Interviewer: The target is a DUF6894 domain-containing protein from Bradyrhizobium: MPLYHFDIHHDGGVVIDDDGIDVVDVGAAETLALETLGQAILDDARNRRTGLTKIEVRDDEGRVVASACATVSLERLLLSED

The starting design is a nanobody: EVQLVESGGGLVQPGGSLRLSCAASGRMDYVVMMAWYRQAPGKGRELVAGIYALGFTIYADSVKGRFTISRDNAKNTLYLQMNSLRPEDTAVYYCAAKVLLYDEDDPDKRYYGRYWGQGTLVTVSS

Computed backbone of the complex, before any changes:
Amino acid sequence: MPLYHFDIHHDGGVVIDDDGIDVVDVGAAETLALETLGQAILDDARNRRTGLTKIEVRDDEGRVVASACATVSLERLLLSED
Amino acid sequence: EVQLVESGGGLVQPGGSLRLSCAASGRMDYVVMMAWYRQAPGKGRELVAGIYALGFTIYADSVKGRFTISRDNAKNTLYLQMNSLRPEDTAVYYCAAKVLLYDEDDPDKRYYGRYWGQGTLVTVSS
Repeated sequence: MPLYHFDIHHDGGVVIDDDGIDVVDVGAAETLALETLGQAILDDARNRRTGLTKIEVRDDEGRVVASACATVSLERLLLSED
Repeated sequence: EVQLVESGGGLVQPGGSLRLSCAASGRMDYVVMMAWYRQAPGKGRELVAGIYALGFTIYADSVKGRFTISRDNAKNTLYLQMNSLRPEDTAVYYCAAKVLLYDEDDPDKRYYGRYWGQGTLVTVSS
């Protein structure tokens, strides 16, 4: 069963996935990348963390074979007059 | 600081069934995947079945149609229903979890945790 690694990139650094995850094929790895991204941006929002988050999928030869990304932004639209 | 405790292993006849349980406890900010692995005598550890955060499942070809992985999120418990057991299913079965955790002192720092249970022996013989 193929082994893929799911590195998480955010503006302040990267979380390297040293151990990887066994999945059946690259399509399953892409699905897991999207699920991991979804949970990562939910966590970003809960902690009011904004910016670009990217999940890079590496194969067992170290090549990046897929990536998924999303941006969380928060803009305060009311101007303070007090 | 995740703890995994397996149960449900034992001796069973070919064609029989067993249900393995894995109780998870500790800090689980985000569970990427939970899985069952097995290791037969003289062999490496191999993936049996996995379940991802949103419920997508995978199975090794050797167990498809016979084994079913499931998860009770309310109890943080992973299950493996094993039907139509064969002698070649004899192995120590391990529960595994991959989680994404944040640093308690700096929530902008995240890291992966990978955790294993102690294993439960399944023996399939007449």

How does it sit on the target?

Designer: Every structure here, and every gain, loss or tie, is a computational estimate rather than a measurement. Numbering runs sequentially along each chain, not by an antibody scheme.

The binder's CDR1 and CDR2 loops meet a target helix bearing L32, E35 and Q39, while framework residues Y37 and L47 reach the target's D22. In CDR3, L100 and Y112 lie against the target's strands, and K98, D108 and R110 form salt bridges with its D17, R49 and D44, respectively.

Interviewer: In CDR2, I58 rests against the target's M1, D22 and V24. With I to Q at position 58, is binding stronger or weaker?

Designer: Stronger, by prediction, and this design becomes the running best. Glutamine stays against the target's V24 and hydrogen-bonds to its backbone, although binder R110 loses a bond to target A40. The loop's exposed backbone probably suits a polar partner.

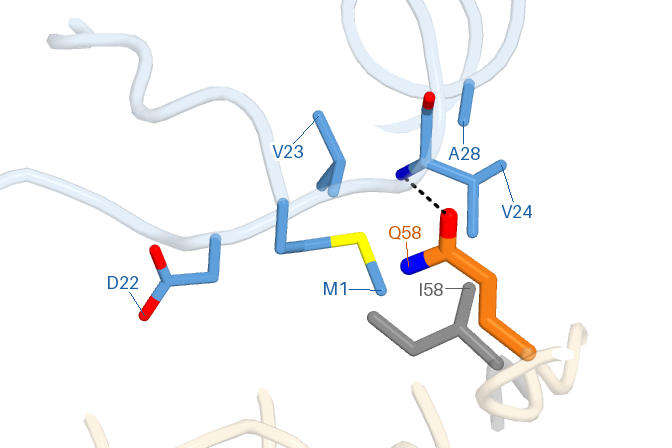
I to Q at position 58, with the old side chain gray, the new one orange, and target residues including M1, D22 and V24 blue. Dashes in these pictures mark polar contacts in a single prediction; some don't hold up in repeat predictions, and the text doesn't count them.

Interviewer: Y30 in CDR1 leans on Q39 of the target helix. How would Y to A at position 30 change engagement?

Designer: Predicted engagement is about unchanged, so the running best stands. Alanine only grazes Q39, while binder Y52 and Q58 gain contacts with target E35 and D22. The ring seems dispensable.

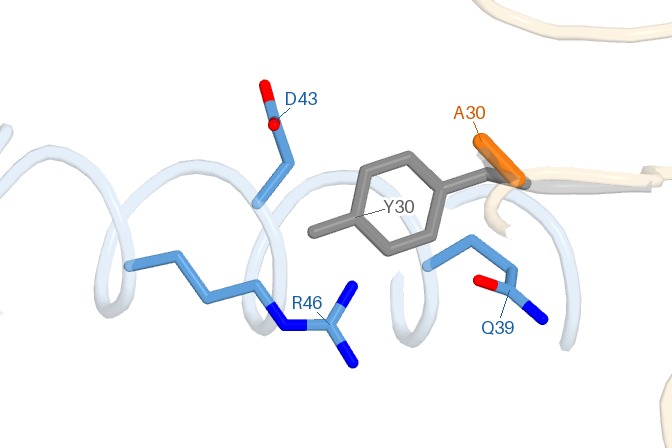
Y to A at position 30, near target Q39, D43 and R46.

Interviewer: Suppose that same tyrosine beside Q39 gives way to an amide, Y to N at position 30. Is this a poorer binder?

Designer: No, it is modelled as about equally good, and tyrosine stays. Asparagine trades the Q39 contact for a hydrogen bond to target D43, apparently an even exchange.

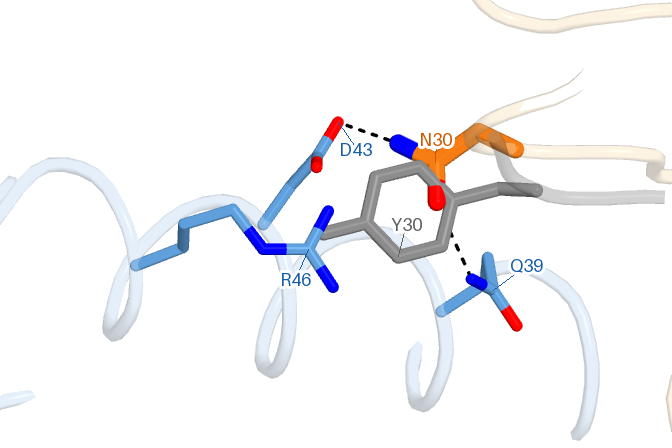
Y to N at position 30, with target Q39, D43 and R46.

Interviewer: Binder Q58 touches target V24 and bonds to its backbone. Is Q to E at position 58 worth it?

Designer: Not for binding; little change is expected, so glutamine remains. Glutamate keeps both interactions and also touches target V23. Elsewhere, binder Y102 gains a bond to target D43 as binder Y30 leaves Q39. Preserving the backbone bond may matter more than charge here.

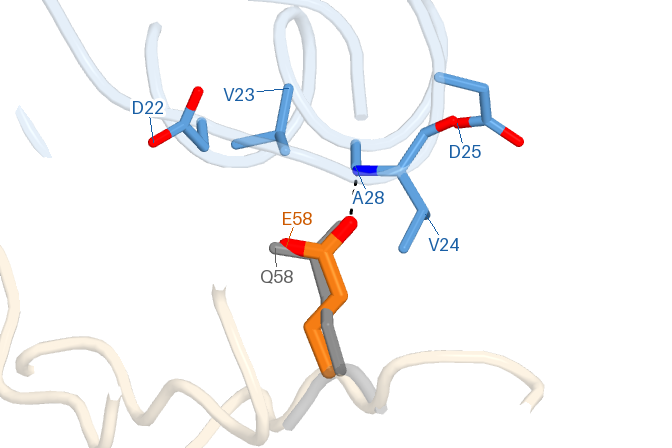
Q to E at position 58, beside target V23, V24 and D25.

Interviewer: The binder's V32, in CDR1, sits against the target's L32. Is binding impaired by V to H at position 32?

Designer: No, it is predicted to be preserved, though the substitution isn't kept. Histidine instead reaches target F6, I21 and T36, hydrogen-bonding to the threonine. There seems to be room for a ring, but no net reward.

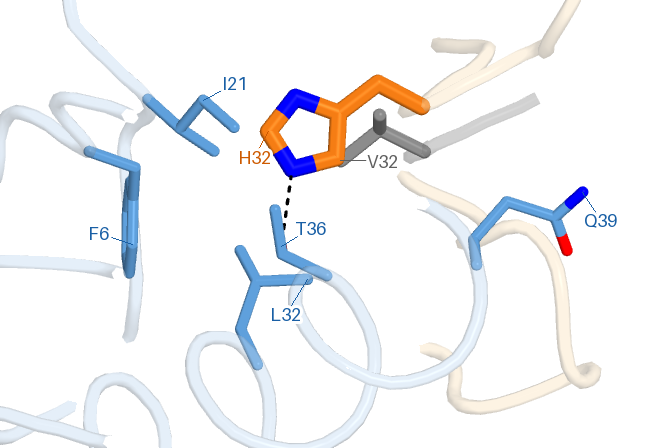
V to H at position 32, among target F6, I21, L32 and T36.

Interviewer: Y59 in CDR2 just brushes target V24. Is Y to V at position 59 likely to hurt?

Designer: No, the computed interaction stays about the same, and the running best is unchanged. Valine has no lasting contact with the target, and only minor contacts change elsewhere. This position looks peripheral.

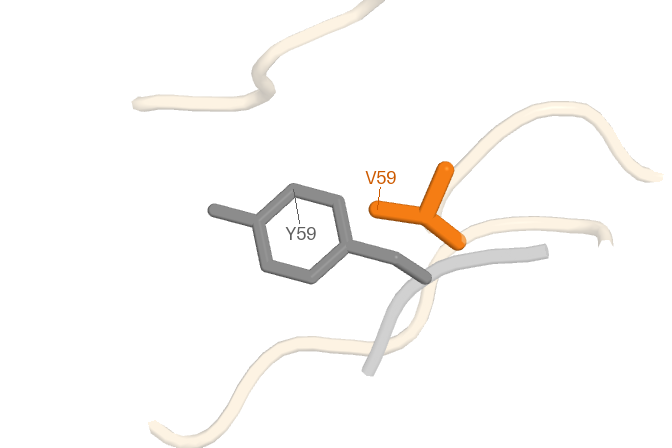
Y to V at position 59, with no target residue close enough to be drawn.

Interviewer: Binder Y30 still rests on target Q39. With Y to I at position 30, is binding stronger or weaker?

Designer: Much stronger in the prediction, making this the running best. Isoleucine keeps the Q39 contact. Meanwhile, binder Y52 settles against target T31 and E35 and bonds to the A28 backbone, as binder F56 leaves A28. A compact, branched hydrophobe may seat the loops on the helix better than tyrosine, alanine or asparagine, though the local contact alone doesn't explain so large a gain.

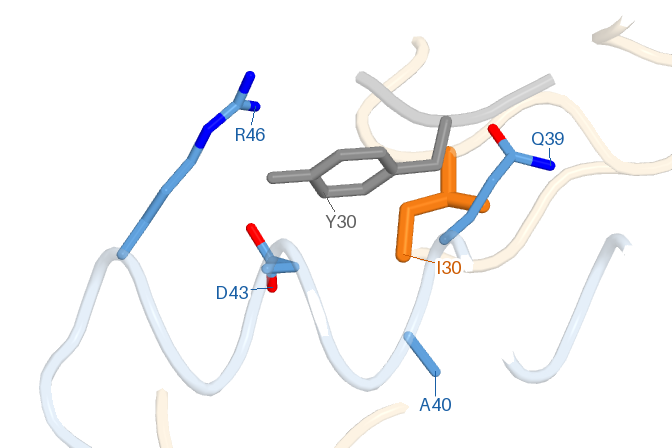
Y to I at position 30, near target Q39, A40 and D43.

Interviewer: F56 in CDR2 now lies against target T31. How would F to P at position 56 change engagement?

Designer: It weakens predicted engagement and is dropped. Proline touches target E35 instead. Its rigid backbone and missing amide hydrogen may suit this loop poorly.

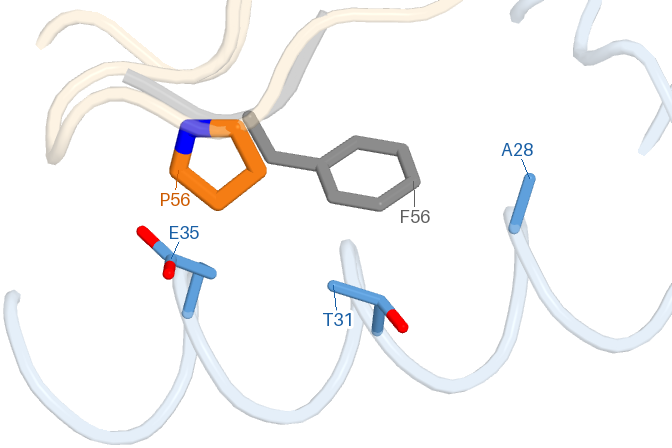
F to P at position 56, with target A28, T31 and E35.

Interviewer: Y52 in CDR2 contacts target T31, L32 and E35 and bonds to the A28 backbone. Would Y to F at position 52 make a poorer binder?

Designer: No, it should be about as good by prediction, so tyrosine stays. Phenylalanine loses the bond but keeps the other contacts and nestles against target V23 and A28. The hydroxyl appears optional.

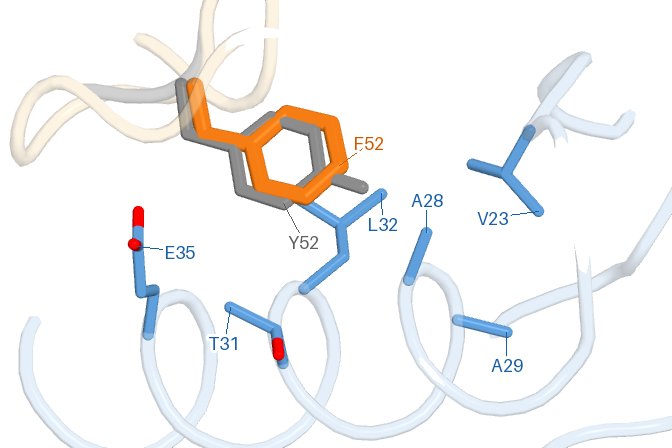
Y to F at position 52, among target V23, A28, T31, L32 and E35.

Interviewer: Binder Q58 now bonds to the backbone of target D22 and V24 and touches V23 and V24. Is Q to I at position 58 worth it?

Designer: Probably not; binding is predicted to fall sharply, so glutamine stays. Isoleucine finds no stable contact, and binder K98 loses its bond to the target's G20 backbone. A hydrocarbon side chain cannot replace glutamine's hydrogen bonds, which likely explains the fall.

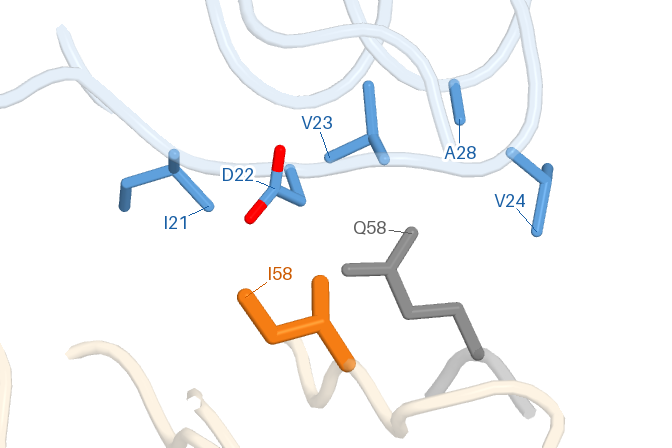
Q to I at position 58, beside target D22, V23 and V24.

Interviewer: Y112 in CDR3 bonds to the target's F6 backbone and covers I8, V15, I16 and D17. Is binding impaired by Y to H at position 112?

Designer: Yes, modelled binding is impaired, and tyrosine is retained. Histidine keeps the F6 bond but misses I16, and binder Q58 and K98 each lose a bond to the target backbone, despite gains elsewhere. The smaller, more polar ring probably covers this hydrophobic patch less well.

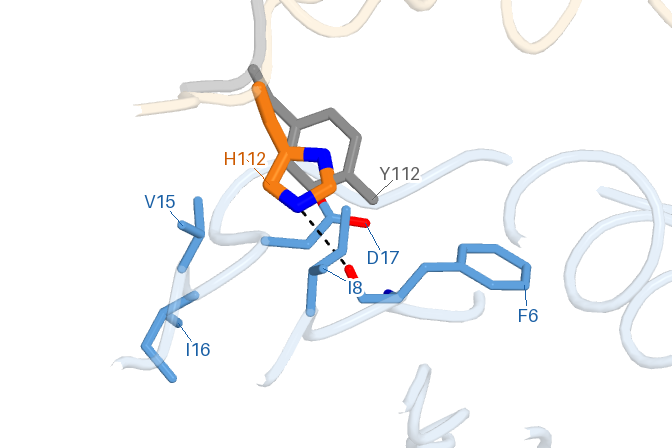
Y to H at position 112, with target F6, I8, V15, I16 and D17.

Interviewer: L54 in CDR2 leans on target E35 and bonds to it through its own backbone. Is L to V at position 54 likely to hurt?

Designer: Yes, it is expected to hurt, so leucine remains. Valine still touches E35, but the bond goes, and binder Y52 loses its hold on target A28, T31 and E35. Branching so near the backbone may distort the loop.

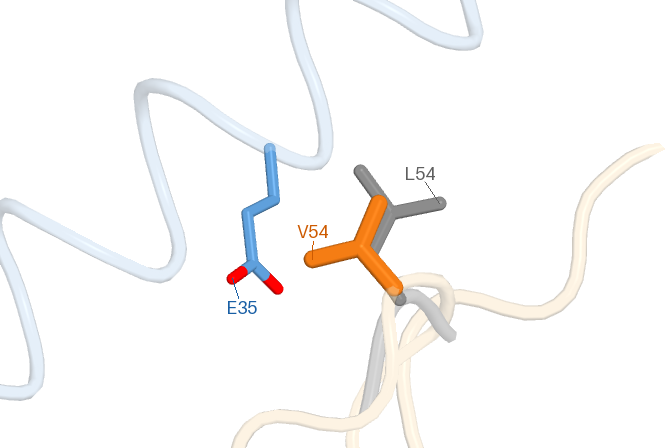
L to V at position 54, beside target E35.

Interviewer: Binder F56 still contacts target T31. With F to S at position 56, is binding stronger or weaker?

Designer: Stronger, as computed, and this design becomes the running best. Serine hydrogen-bonds to target E35 through both backbone and side chain. Binder Y52 loses its A28 bond, while L100 and R110 gain contacts with target V15 and H10. A small hydrogen-bond donor seems well matched to the glutamate.

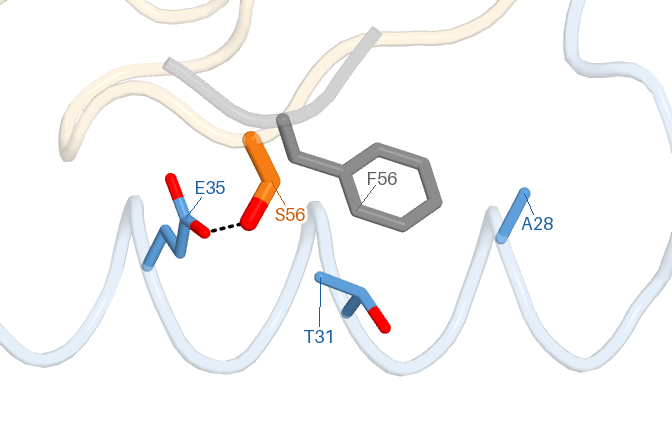
F to S at position 56, near target A28, T31 and E35.

Interviewer: That leaves binder Y52 against target T31, L32 and E35. How would Y to N at position 52 change engagement?

Designer: It leaves predicted engagement about level and isn't carried forward. Asparagine keeps L32 and E35 but not T31. Some contacts slip elsewhere, while binder D108 gains a salt bridge to target R49. Even the ring seems optional in this design.

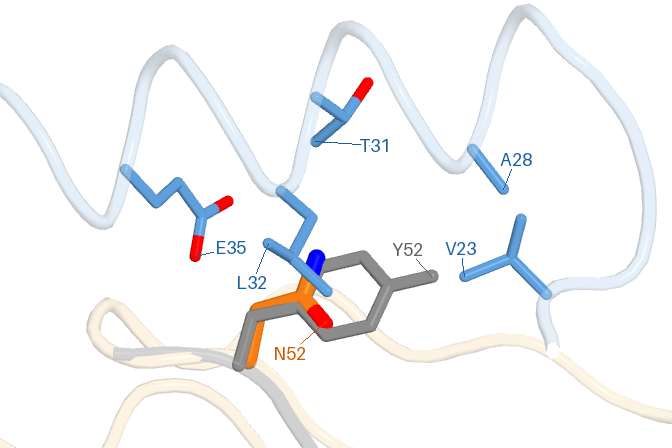
Y to N at position 52, with target T31, L32 and E35.

Interviewer: Y102 in CDR3 rests on target R49. Suppose Y to R at position 102 were present. Is the binder poorer?

Designer: No, it is modelled as about equal, so the running best holds. Arginine forms salt bridges with target D43 and D44 and touches N47, but sits near the positive R49. That repulsion, with losses such as binder S56's backbone bond to E35, may cancel the benefit.

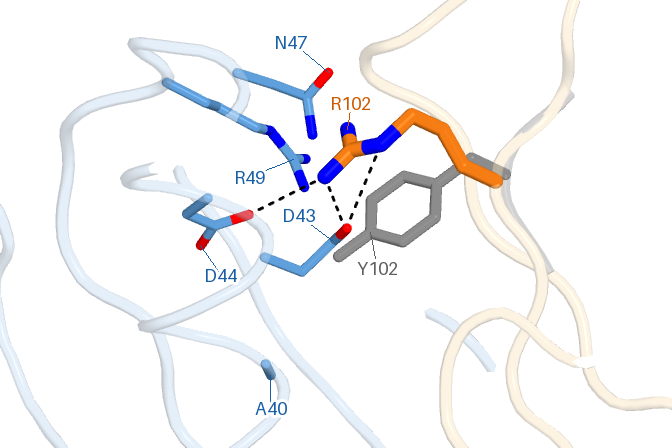
Y to R at position 102, among target D43, D44, N47 and R49.

Interviewer: Binder S56 holds target E35 by backbone and hydroxyl. Is S to K at position 56 worth it?

Designer: Probably not; a large drop in binding is predicted, and serine stays. Lysine merely skims target T31 and E35, and binder A53 and L54 lose interactions with E35 too. Despite its complementary charge, the long side chain apparently disrupts the loop's close fit around the glutamate.

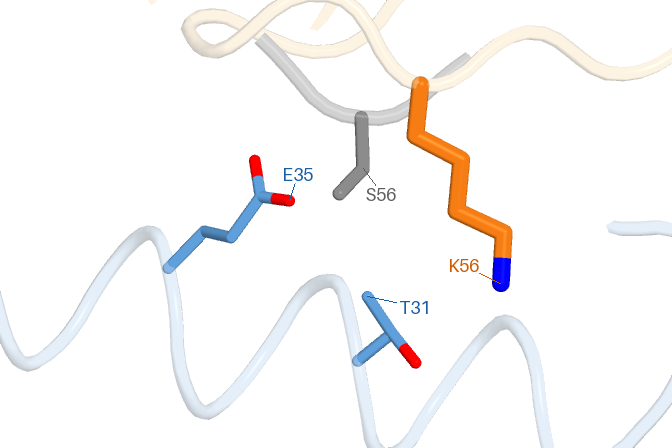
S to K at position 56, beside target T31 and E35.

Interviewer: L100 in CDR3 lies against I8 and V15 on the target's strands. Is binding impaired by L to S at position 100?

Designer: Yes, severely in the prediction, so leucine is kept. No reliable binding arrangement emerges, which leaves no new contacts to describe. Serine is presumably too small and polar for that hydrophobic patch.

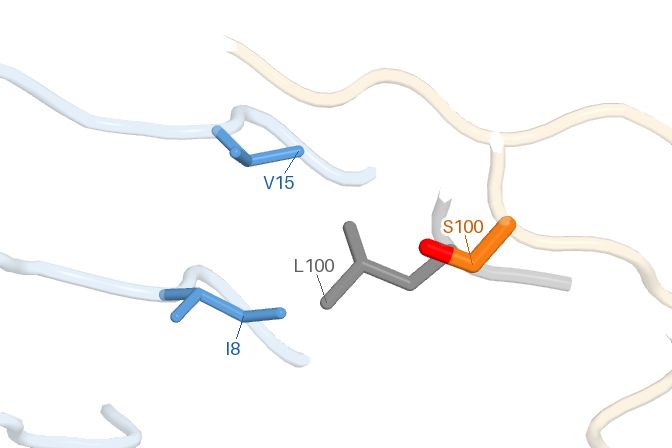
L to S at position 100, with target I8 and V15.

Interviewer: Binder V32 still meets target L32. Is V to S at position 32 likely to hurt?

Designer: Yes, it is predicted to hurt badly, and valine stays. Serine bonds to target Q39, the binder shifts, and its I30 loses contact with target Q39 and A40. Since histidine is tolerated in an earlier design, the likely problem is lost bulk more than polarity alone.

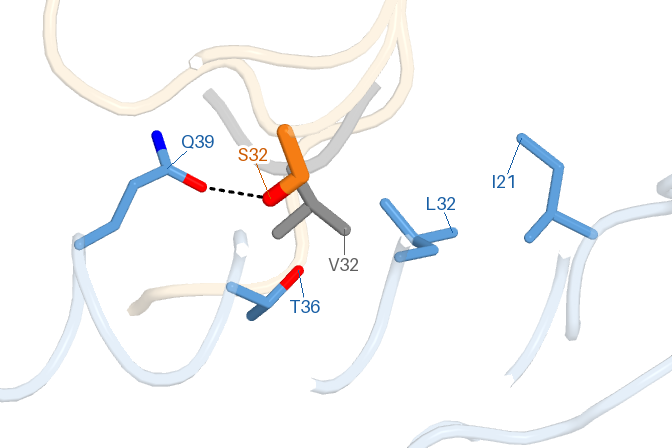
V to S at position 32, among target I21, L32, T36 and Q39.

Interviewer: Which design comes out best overall?

Designer: The one combining I to Q at position 58, Y to I at position 30 and F to S at position 56. Its predicted binding is far better than the starting design's, and its interface is confidently modelled.

Its sequence is: EVQLVESGGGLVQPGGSLRLSCAASGRMDIVVMMAWYRQAPGKGRELVAGIYALGSTQYADSVKGRFTISRDNAKNTLYLQMNSLRPEDTAVYYCAAKVLLYDEDDPDKRYYGRYWGQGTLVTVSS

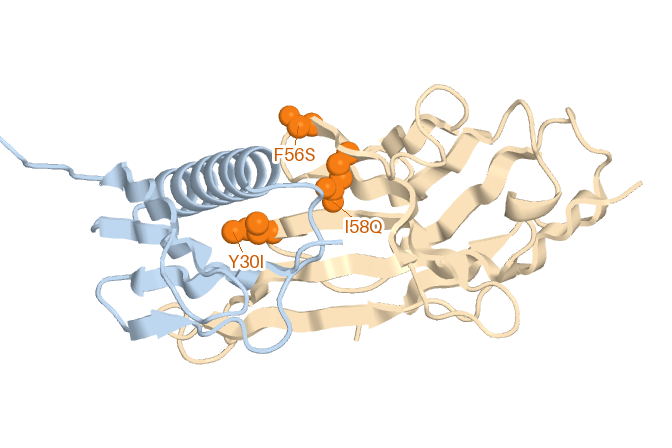
The whole final complex, with the target pale blue, the binder pale orange, and side chains that differ from the start as orange spheres.

Interviewer: What does this target want from a binder?

Designer: The predictions favor hydrophobic cover over the target's I8 and V15, supplied by binder L100 and Y112. Along the helix, they favor isoleucine at binder position 30, more bulk than serine at 32, and a CDR2 loop that hydrogen-bonds to target E35, with leucine at 54 and serine at 56. At 58, they favor glutamine or glutamate, which can bond to the target backbone at V24.

Binder positions 52, 59 and 102 tolerate the substitutions tried, and extra salt bridges bring no automatic gain. The predictions argue against serine at 32 or 100, histidine at 112, isoleucine at 58, and residues likely to disturb the fit around E35: valine at 54, and proline or lysine at 56.